Designing a nanobody against the UPF0102 protein TBC1_11206

A phenylalanine on one strand of the target lies among the side chains of a neighbouring helix and a loop near the chain's end, with charged residues around them. This is the site on TBC1_11206, a UPF0102 protein from Bacteroidota, that the nanobody covers. None of these binders has been made or assayed, so every structure and effect on binding is a prediction.

Target: MAEHNDLGRAGEEIAAKHLRDHGYTIRDTNWRFGKDEIDIIAETDNCLVVVEVKTRTSNYFGEPEVFVNSAKQRFLVRATQAYIEKNNIEKEARFDIISVILNNTTKRVHHIEDAFYPVL

Starting nanobody: QVQLVESGGGLVQAGGSLRLSCAASESTYGIIQIGWFRQAPGPEREFVATIYWRLGIPYYRNSVKGRFTISRDNAKNTVYLQMNNMKPEDTAVYYCAATREVGLDSESDADYWGQGTQVTVSS

Modelled complex:
């Protein structure tokens, strides 16, 4: 139980470090909205960047297909609009995915920019 | 409580341009999408374009893509519909609509409606 939470938290810390190393500023992490949360809210000079972090221990089934289902996309839209309103943000929003594979021998980060365009 | 007021309707020649405005009341708190529907003679208001109010991401009915552009100005609480290369089939009453939910592409999705503004395209 504690080790399960430790893996997810380690993945998010790795994702946050990746973002900082690539010129992003971290605004918030684990920002709660209703029953769910946004993993990382970051920004560039031009964009507010909402990041979903997916952490796995294995790439057993080949190259990971990184997918955010429609229910999660709808949540992210609602949560991001609430964040923008609360913080008076003037930047356009972008939705990214950071996939982290983390085990005893591997630490691999795959950052997908503009991973999805929220649909109706 | 959101109130929506359309303006900018009128008569335009085919091939011409017209810009509609939708002014929202001071309180847009919790509004997810604002957009435009239109009603020609017939039973239904049809989706034209919508924009995520804070995200700024637009969506268009296929028949208007490339001709119409929706935009918003959060500071003025206003949504615009720039209509270019207009055709007689664009003739309709245009309504501004808003929703507190994700998804505004059907009449039943809207929580708030404006009064409508007439657009007439002469051939």

Numbering is sequential along each chain and follows no antibody scheme. All replacements are in the binder. Each variant is built on and compared with the reference, the best design so far.

1. What does I57G/E101D/V102I do? In CDR2, Ile57 rests on the target's Tyr117 and Pro118. In CDR3, Glu101 forms a salt bridge with target Arg78, and Val102 meets target Arg74 and Val77. Result: predicted affinity falls. The model cannot place this variant reliably, so contacts offer no explanation. Glycine removes a hydrophobic side chain and may loosen CDR2, but any of the replacements could contribute.

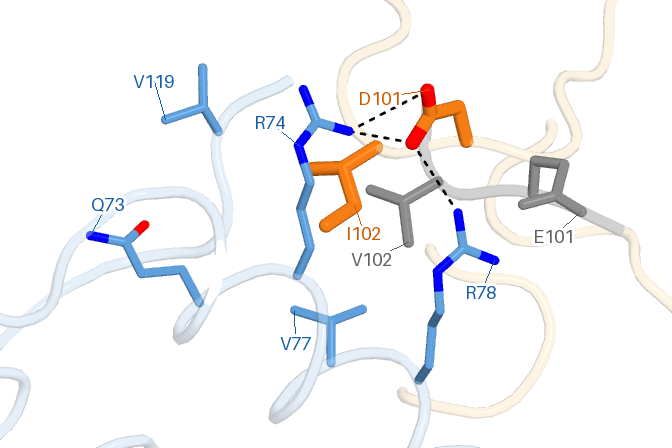
V102I and E101D near target Arg74, Val77 and Arg78, with old side chains gray, new ones orange and target residues blue. Throughout, dashed lines are the polar contacts of just the one model drawn; the text counts only contacts that most of the models share.

2. How does R54H/L55Q/G103L compare? Arg54 lies along the target helix and pairs with its Glu85. Leu55 sits among target Val77, Thr80, Gln81, Ala93 and Phe95, while Gly103 grazes target Leu120. Result: predicted binding is weaker, and no dependable pose emerges. A polar amide plausibly suits the largely hydrophobic pocket around Leu55 poorly, though that replacement is not isolated.

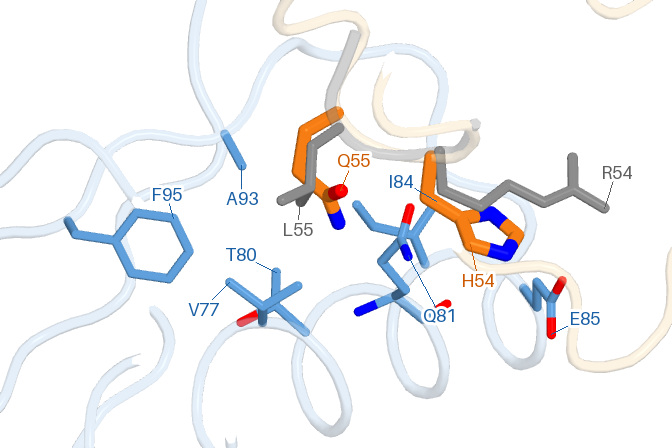
L55Q and R54H, overlaid on the earlier pose, with target Val77, Gln81, Glu85 and Phe95.

3. What follows from D105L alone? Asp105, in CDR3, lies against the target's Leu120. Result: predicted affinity rises sharply, and this variant becomes the reference. Leu105 only brushes that leucine, so direct packing hardly explains the gain. More likely it helps to remove a charge from beside a hydrophobic group, where it would be costly to desolvate. Elsewhere, binder Leu55 reaches target Ile84, and binder Tyr52 shifts its hydrogen bond from the backbone of target Val119 to that of Pro118.

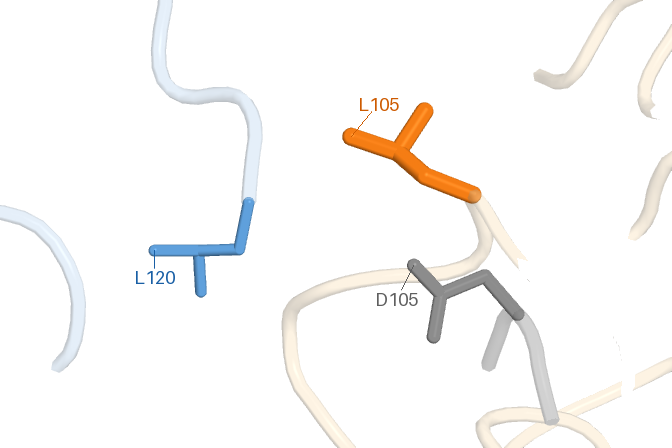
D105L beside target Leu120.

4. What is the effect of Y29R/I57F/E101D? Tyr29, in CDR1, has no stable partner. Ile57 now touches target Ala93, Phe95 and Tyr117, and Glu101 pairs with target Arg78. Result: the variant is inferior by the score. Arg29 only skims target Glu85, Phe57 adds target Pro118, and Asp101 keeps the salt bridge. Binder Leu55 loses target Ile84, but these small shifts do not clearly account for the decline.

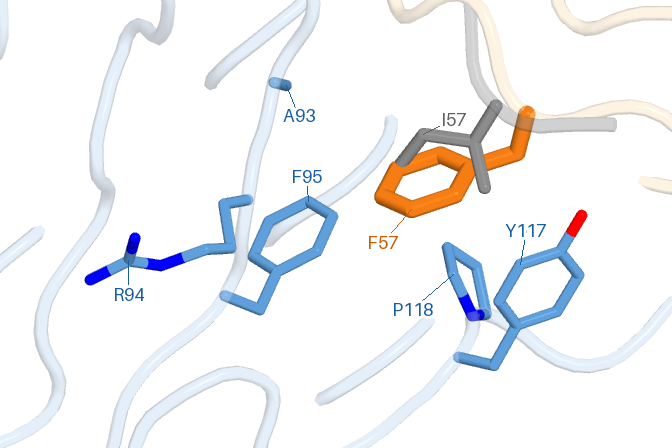
I57F with target Ala93, Phe95, Tyr117 and Pro118.

5. What happens with I31Q/L55Q/L105V? The backbone of Ile31 hydrogen-bonds to target Gln81. Leu55 fills its pocket and makes a backbone hydrogen bond with target Ala93, and Leu105 lightly touches target Leu120. Result: the variant is far less likely to bind, by the model, which finds no convincing placement for it. Both variants with Gln55 behave this way, suggesting that the pocket disfavors a polar group, although each carries other replacements.

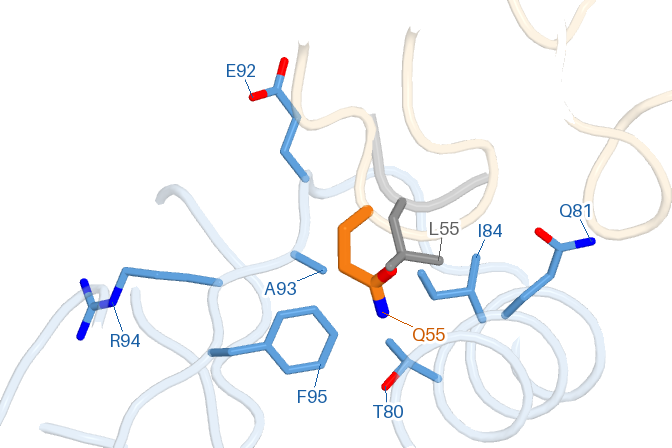
L55Q, overlaid on the earlier pose, among target Thr80, Gln81, Ile84, Ala93 and Phe95.

6. What does Y52M change? Tyr52, in CDR2, contacts target Val77 and Pro118 and hydrogen-bonds to the proline's backbone. Result: predicted binding is essentially unchanged, and the reference keeps Tyr52. Methionine touches both target residues without the hydrogen bond, while binder Leu55 loses target Val77. Hydrophobic bulk seems to matter more here than the hydroxyl.

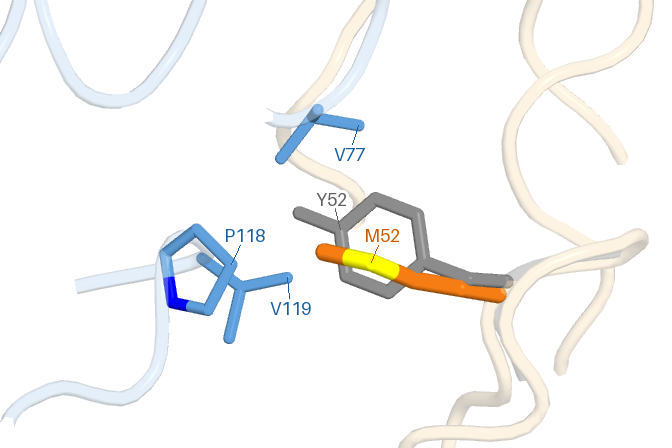
Y52M with target Val77, Pro118 and Val119.

7. How does Y29R/I57F/P58R fare? Tyr29 lacks a lasting contact, Ile57 lies on target Ala93, Phe95 and Tyr117, and the backbone of Pro58 hydrogen-bonds to target Tyr117. Result: the combination is predicted to improve binding and becomes the reference. Arg29 forms a salt bridge with target Glu85, which binder Arg54 releases while bonding to the backbone of target Ile89. Phe57 extends to target Pro118. Arg58 keeps the backbone bond and pairs with target Glu92. Variant 4 shares the first two replacements, which points toward Arg58, but it also differs at position 101, so the credit is uncertain.

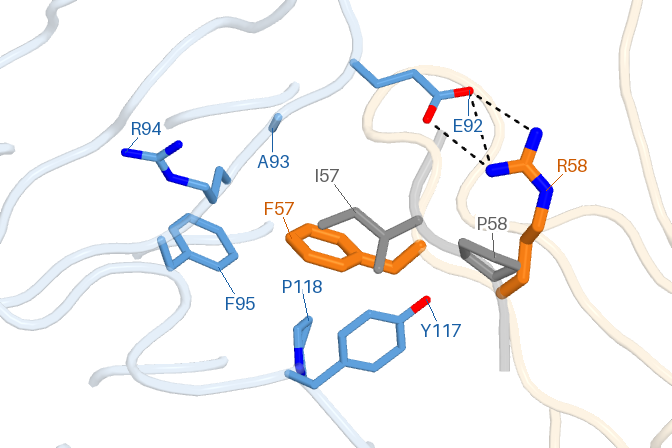
I57F and P58R with target Glu92, Phe95, Tyr117 and Pro118.

8. What comes of Y52S/L55F/R58K? Tyr52 covers target Val77 and Pro118, Leu55 occupies the pocket by target Phe95, and Arg58 engages target Glu92 and Tyr117. Result: predicted binding is much weaker. Neither Ser52 nor Lys58 holds a consistent contact. Phe55 reaches target Pro118 but gives up Gln81, Ile84 and the backbone bond to Ala93. Serine is probably too small for its place, and the ring may displace the loop.

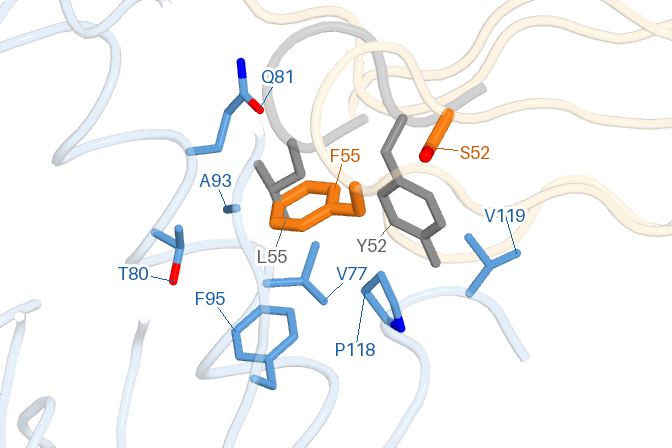
L55F and Y52S with target Val77, Thr80, Ala93, Phe95 and Pro118.

9. Where does G30L/R58K/G103L lead? The backbone of Gly30 hydrogen-bonds to target Glu85, Arg58 pairs with target Glu92, and Gly103 is at the margin of target Leu120. Result: predicted affinity falls steeply. The new leucines make only glancing contacts, and both Gly30's bond and binder Arg29's salt bridge to target Glu85 disappear, perhaps because a side chain at 30 distorts CDR1. Lys58 keeps the backbone bond to target Tyr117 but misses Glu92, so positive charge alone may not suffice.

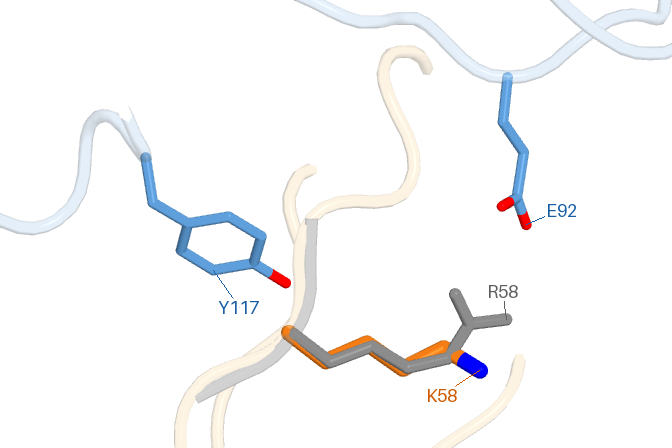
R58K with target Glu92 and Tyr117.

10. What does the model make of I31F/G56S/R58F? Ile31 bonds through its backbone to target Gln81, Gly56 just reaches target Glu92, and Arg58 forms the salt bridge to that glutamate. Result: the set is predicted to impair binding severely. Ser56 hydrogen-bonds to target Glu92, but Phe58 cannot pair with its charge. Phe31 loses the bond to target Gln81, and binder Arg29 leaves target Glu85. One new hydrogen bond apparently cannot offset these losses.

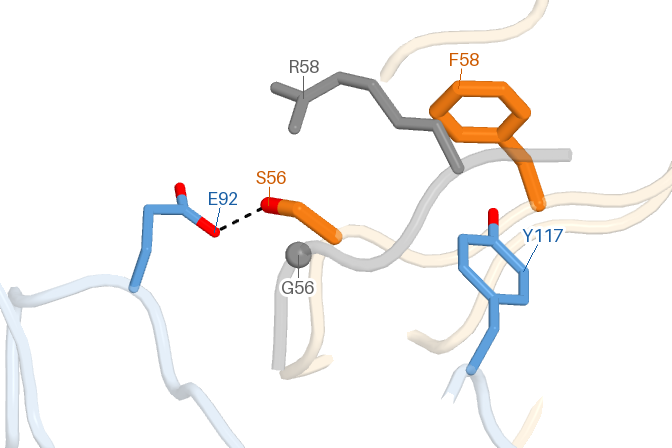
R58F and G56S with target Glu92 and Tyr117.

11. How does L55V/F57G/E101F perform? Leu55 and Phe57 together cover target Ala93 and Phe95, and Glu101 pairs with target Arg78. Result: by the score, the variant is far inferior. Val55 retains the backbone bond to target Ala93 but no longer reaches Val77 or Ile84. Gly57 scarcely meets target Tyr117, and Phe101 makes only faint contact with target Arg78. Thinner hydrophobic packing and the missing salt bridge probably both contribute.

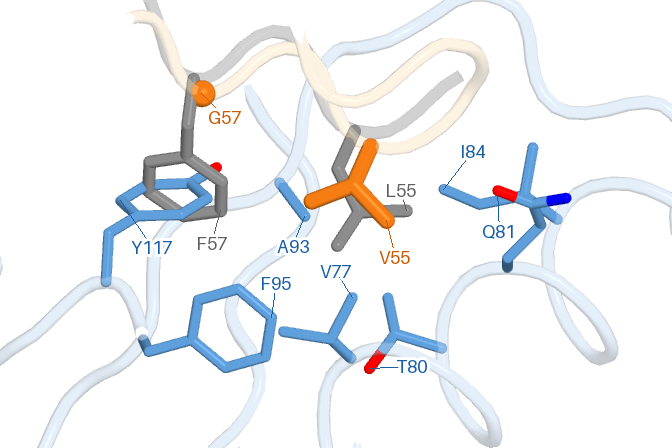
L55V and F57G with target Val77, Ile84, Ala93, Phe95 and Tyr117.

12. What does F57I/R58P/R100Y bring? Phe57 spans target Ala93, Phe95, Tyr117 and Pro118, Arg58 holds target Glu92, and Arg100 grazes target Arg78. Result: the variant is less likely to bind, by the model. Tyr100 gains a backbone hydrogen bond to target Arg78, but Ile57 covers only target Phe95 and Tyr117, and Pro58 has no salt bridge. Binder Arg54 also takes target Glu85 back from Arg29. This suggests that Phe57 and Arg58 are useful together, though Tyr100 clouds the comparison.

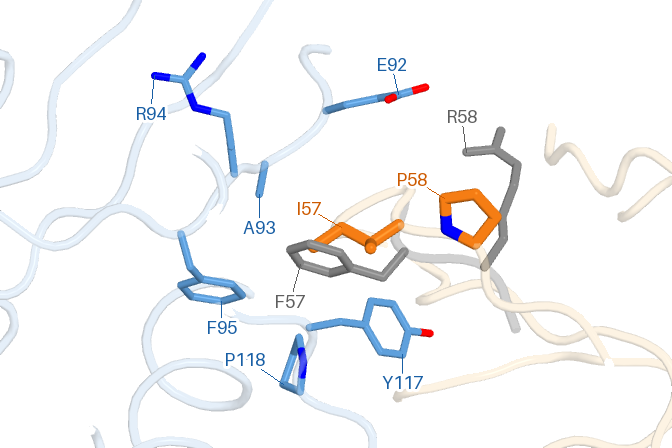
F57I and R58P with target Glu92, Ala93, Phe95, Tyr117 and Pro118.

13. What is the outcome of L55Y/R58L/L104Y? Leu55 sits between the target's helix and strand, Arg58 pairs with target Glu92, and Leu104 brushes target Leu120. Result: predicted affinity falls a long way, and the pose is too uncertain to read contacts from. Tyrosine may be too large for the pocket, and leucine cannot form a salt bridge, but their effects are not separated.

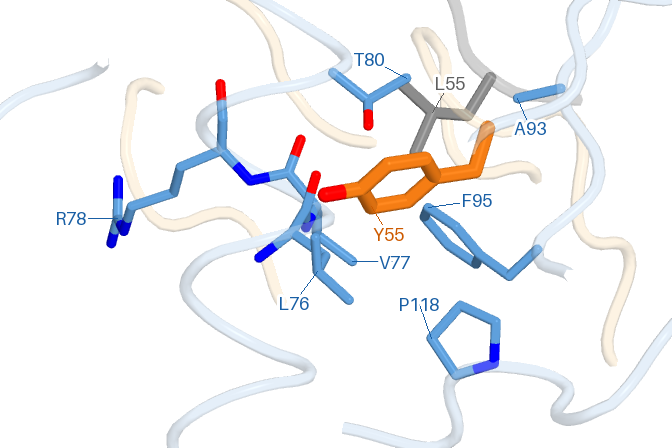
L55Y, overlaid on the earlier pose, with target Val77, Thr80, Ala93 and Phe95.

14. What does R54N do on its own? Arg54 lies against target Gln81 and Ile84 and hydrogen-bonds to the backbone of target Ile89. Result: this replacement is predicted to impair binding. Asn54 keeps the helix contacts but loses the hydrogen bond, probably because it is too short. Losing a positive charge near the target's glutamates may also matter.

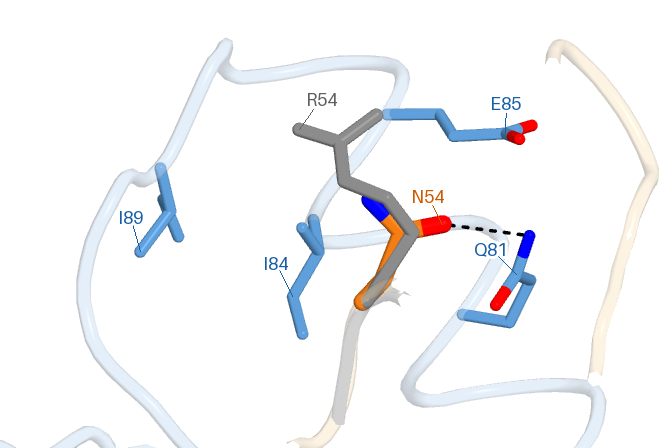
R54N with target Gln81, Ile84, Glu85 and Ile89.

15. How does Q33A/I34V/E101D turn out? Gln33 and Ile34, in CDR1, make no regular contact with the target, while Glu101 pairs with target Arg78. Result: predicted binding is stronger, and this variant becomes the reference. Asp101 keeps the salt bridge, and Ala33 and Val34 remain out of contact. Binder framework residue Phe47 now meets target Leu120, while binder Ile32 leaves target Arg78. The smaller side chains may let the nanobody settle differently, but the contacts do not identify a cause. E101D also occurs in variants 1 and 4, so it is no guarantee of a gain.

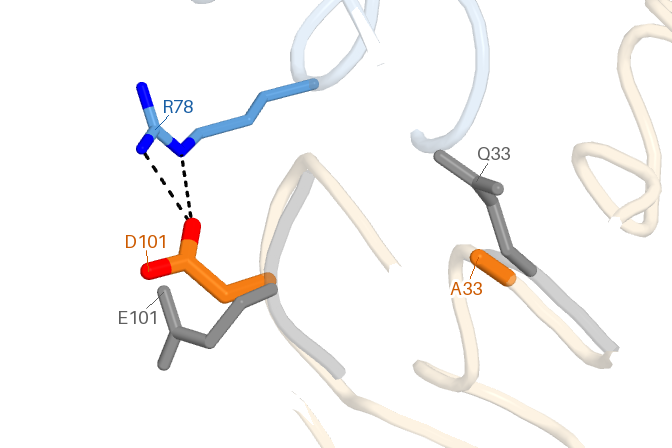
E101D and Q33A, with target Arg78.

Variant 15 is the best design overall, with a confidently modelled interface and much stronger predicted binding than the start. It carries Y29R/Q33A/I34V/I57F/P58R/E101D/D105L.

Final nanobody: QVQLVESGGGLVQAGGSLRLSCAASESTRGIIAVGWFRQAPGPEREFVATIYWRLGFRYYRNSVKGRFTISRDNAKNTVYLQMNNMKPEDTAVYYCAATRDVGLLSESDADYWGQGTQVTVSS

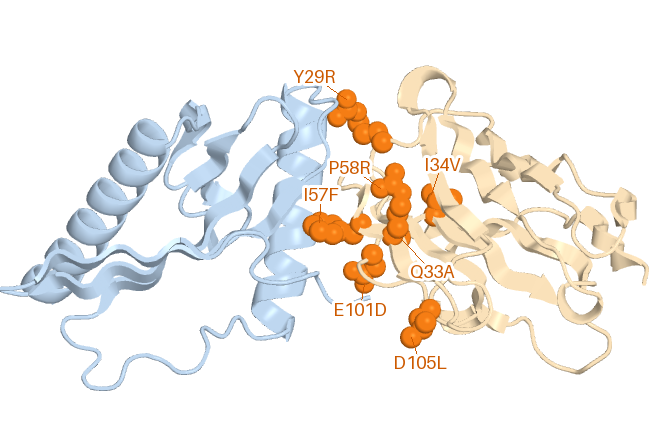
The final complex, target pale blue and binder pale orange, with side chains that differ from the start shown as orange spheres.

The predictions favor a hydrophobic centre supplied by CDR2. Binder Leu55 fits the pocket formed by target Val77, Thr80, Gln81, Ile84, Ala93 and Phe95, and Phe57 extends the cover to target Tyr117 and Pro118. Binder position 52 appears to need hydrophobic bulk, either tyrosine or methionine. Binder Tyr59 and Leu105 lie against target Leu120, and leucine is strongly preferred to aspartate at 105.

Around this centre, the model favors long or complementary polar side chains: binder Arg54 reaching the backbone of target Ile89, Arg58 paired with target Glu92, and an acid at 101 facing target Arg78. In CDR1, Arg29 and the backbone of Gly30 meet target Glu85.

The predictions argue against shortening Arg54 to asparagine or placing an acid beside target Leu120. On weaker evidence, since these replacements come only in groups, they also discourage polar, smaller or aromatic residues at binder position 55, serine at 52, glycine at 57, added bulk at 30 or 31, and giving up Arg58, even for lysine.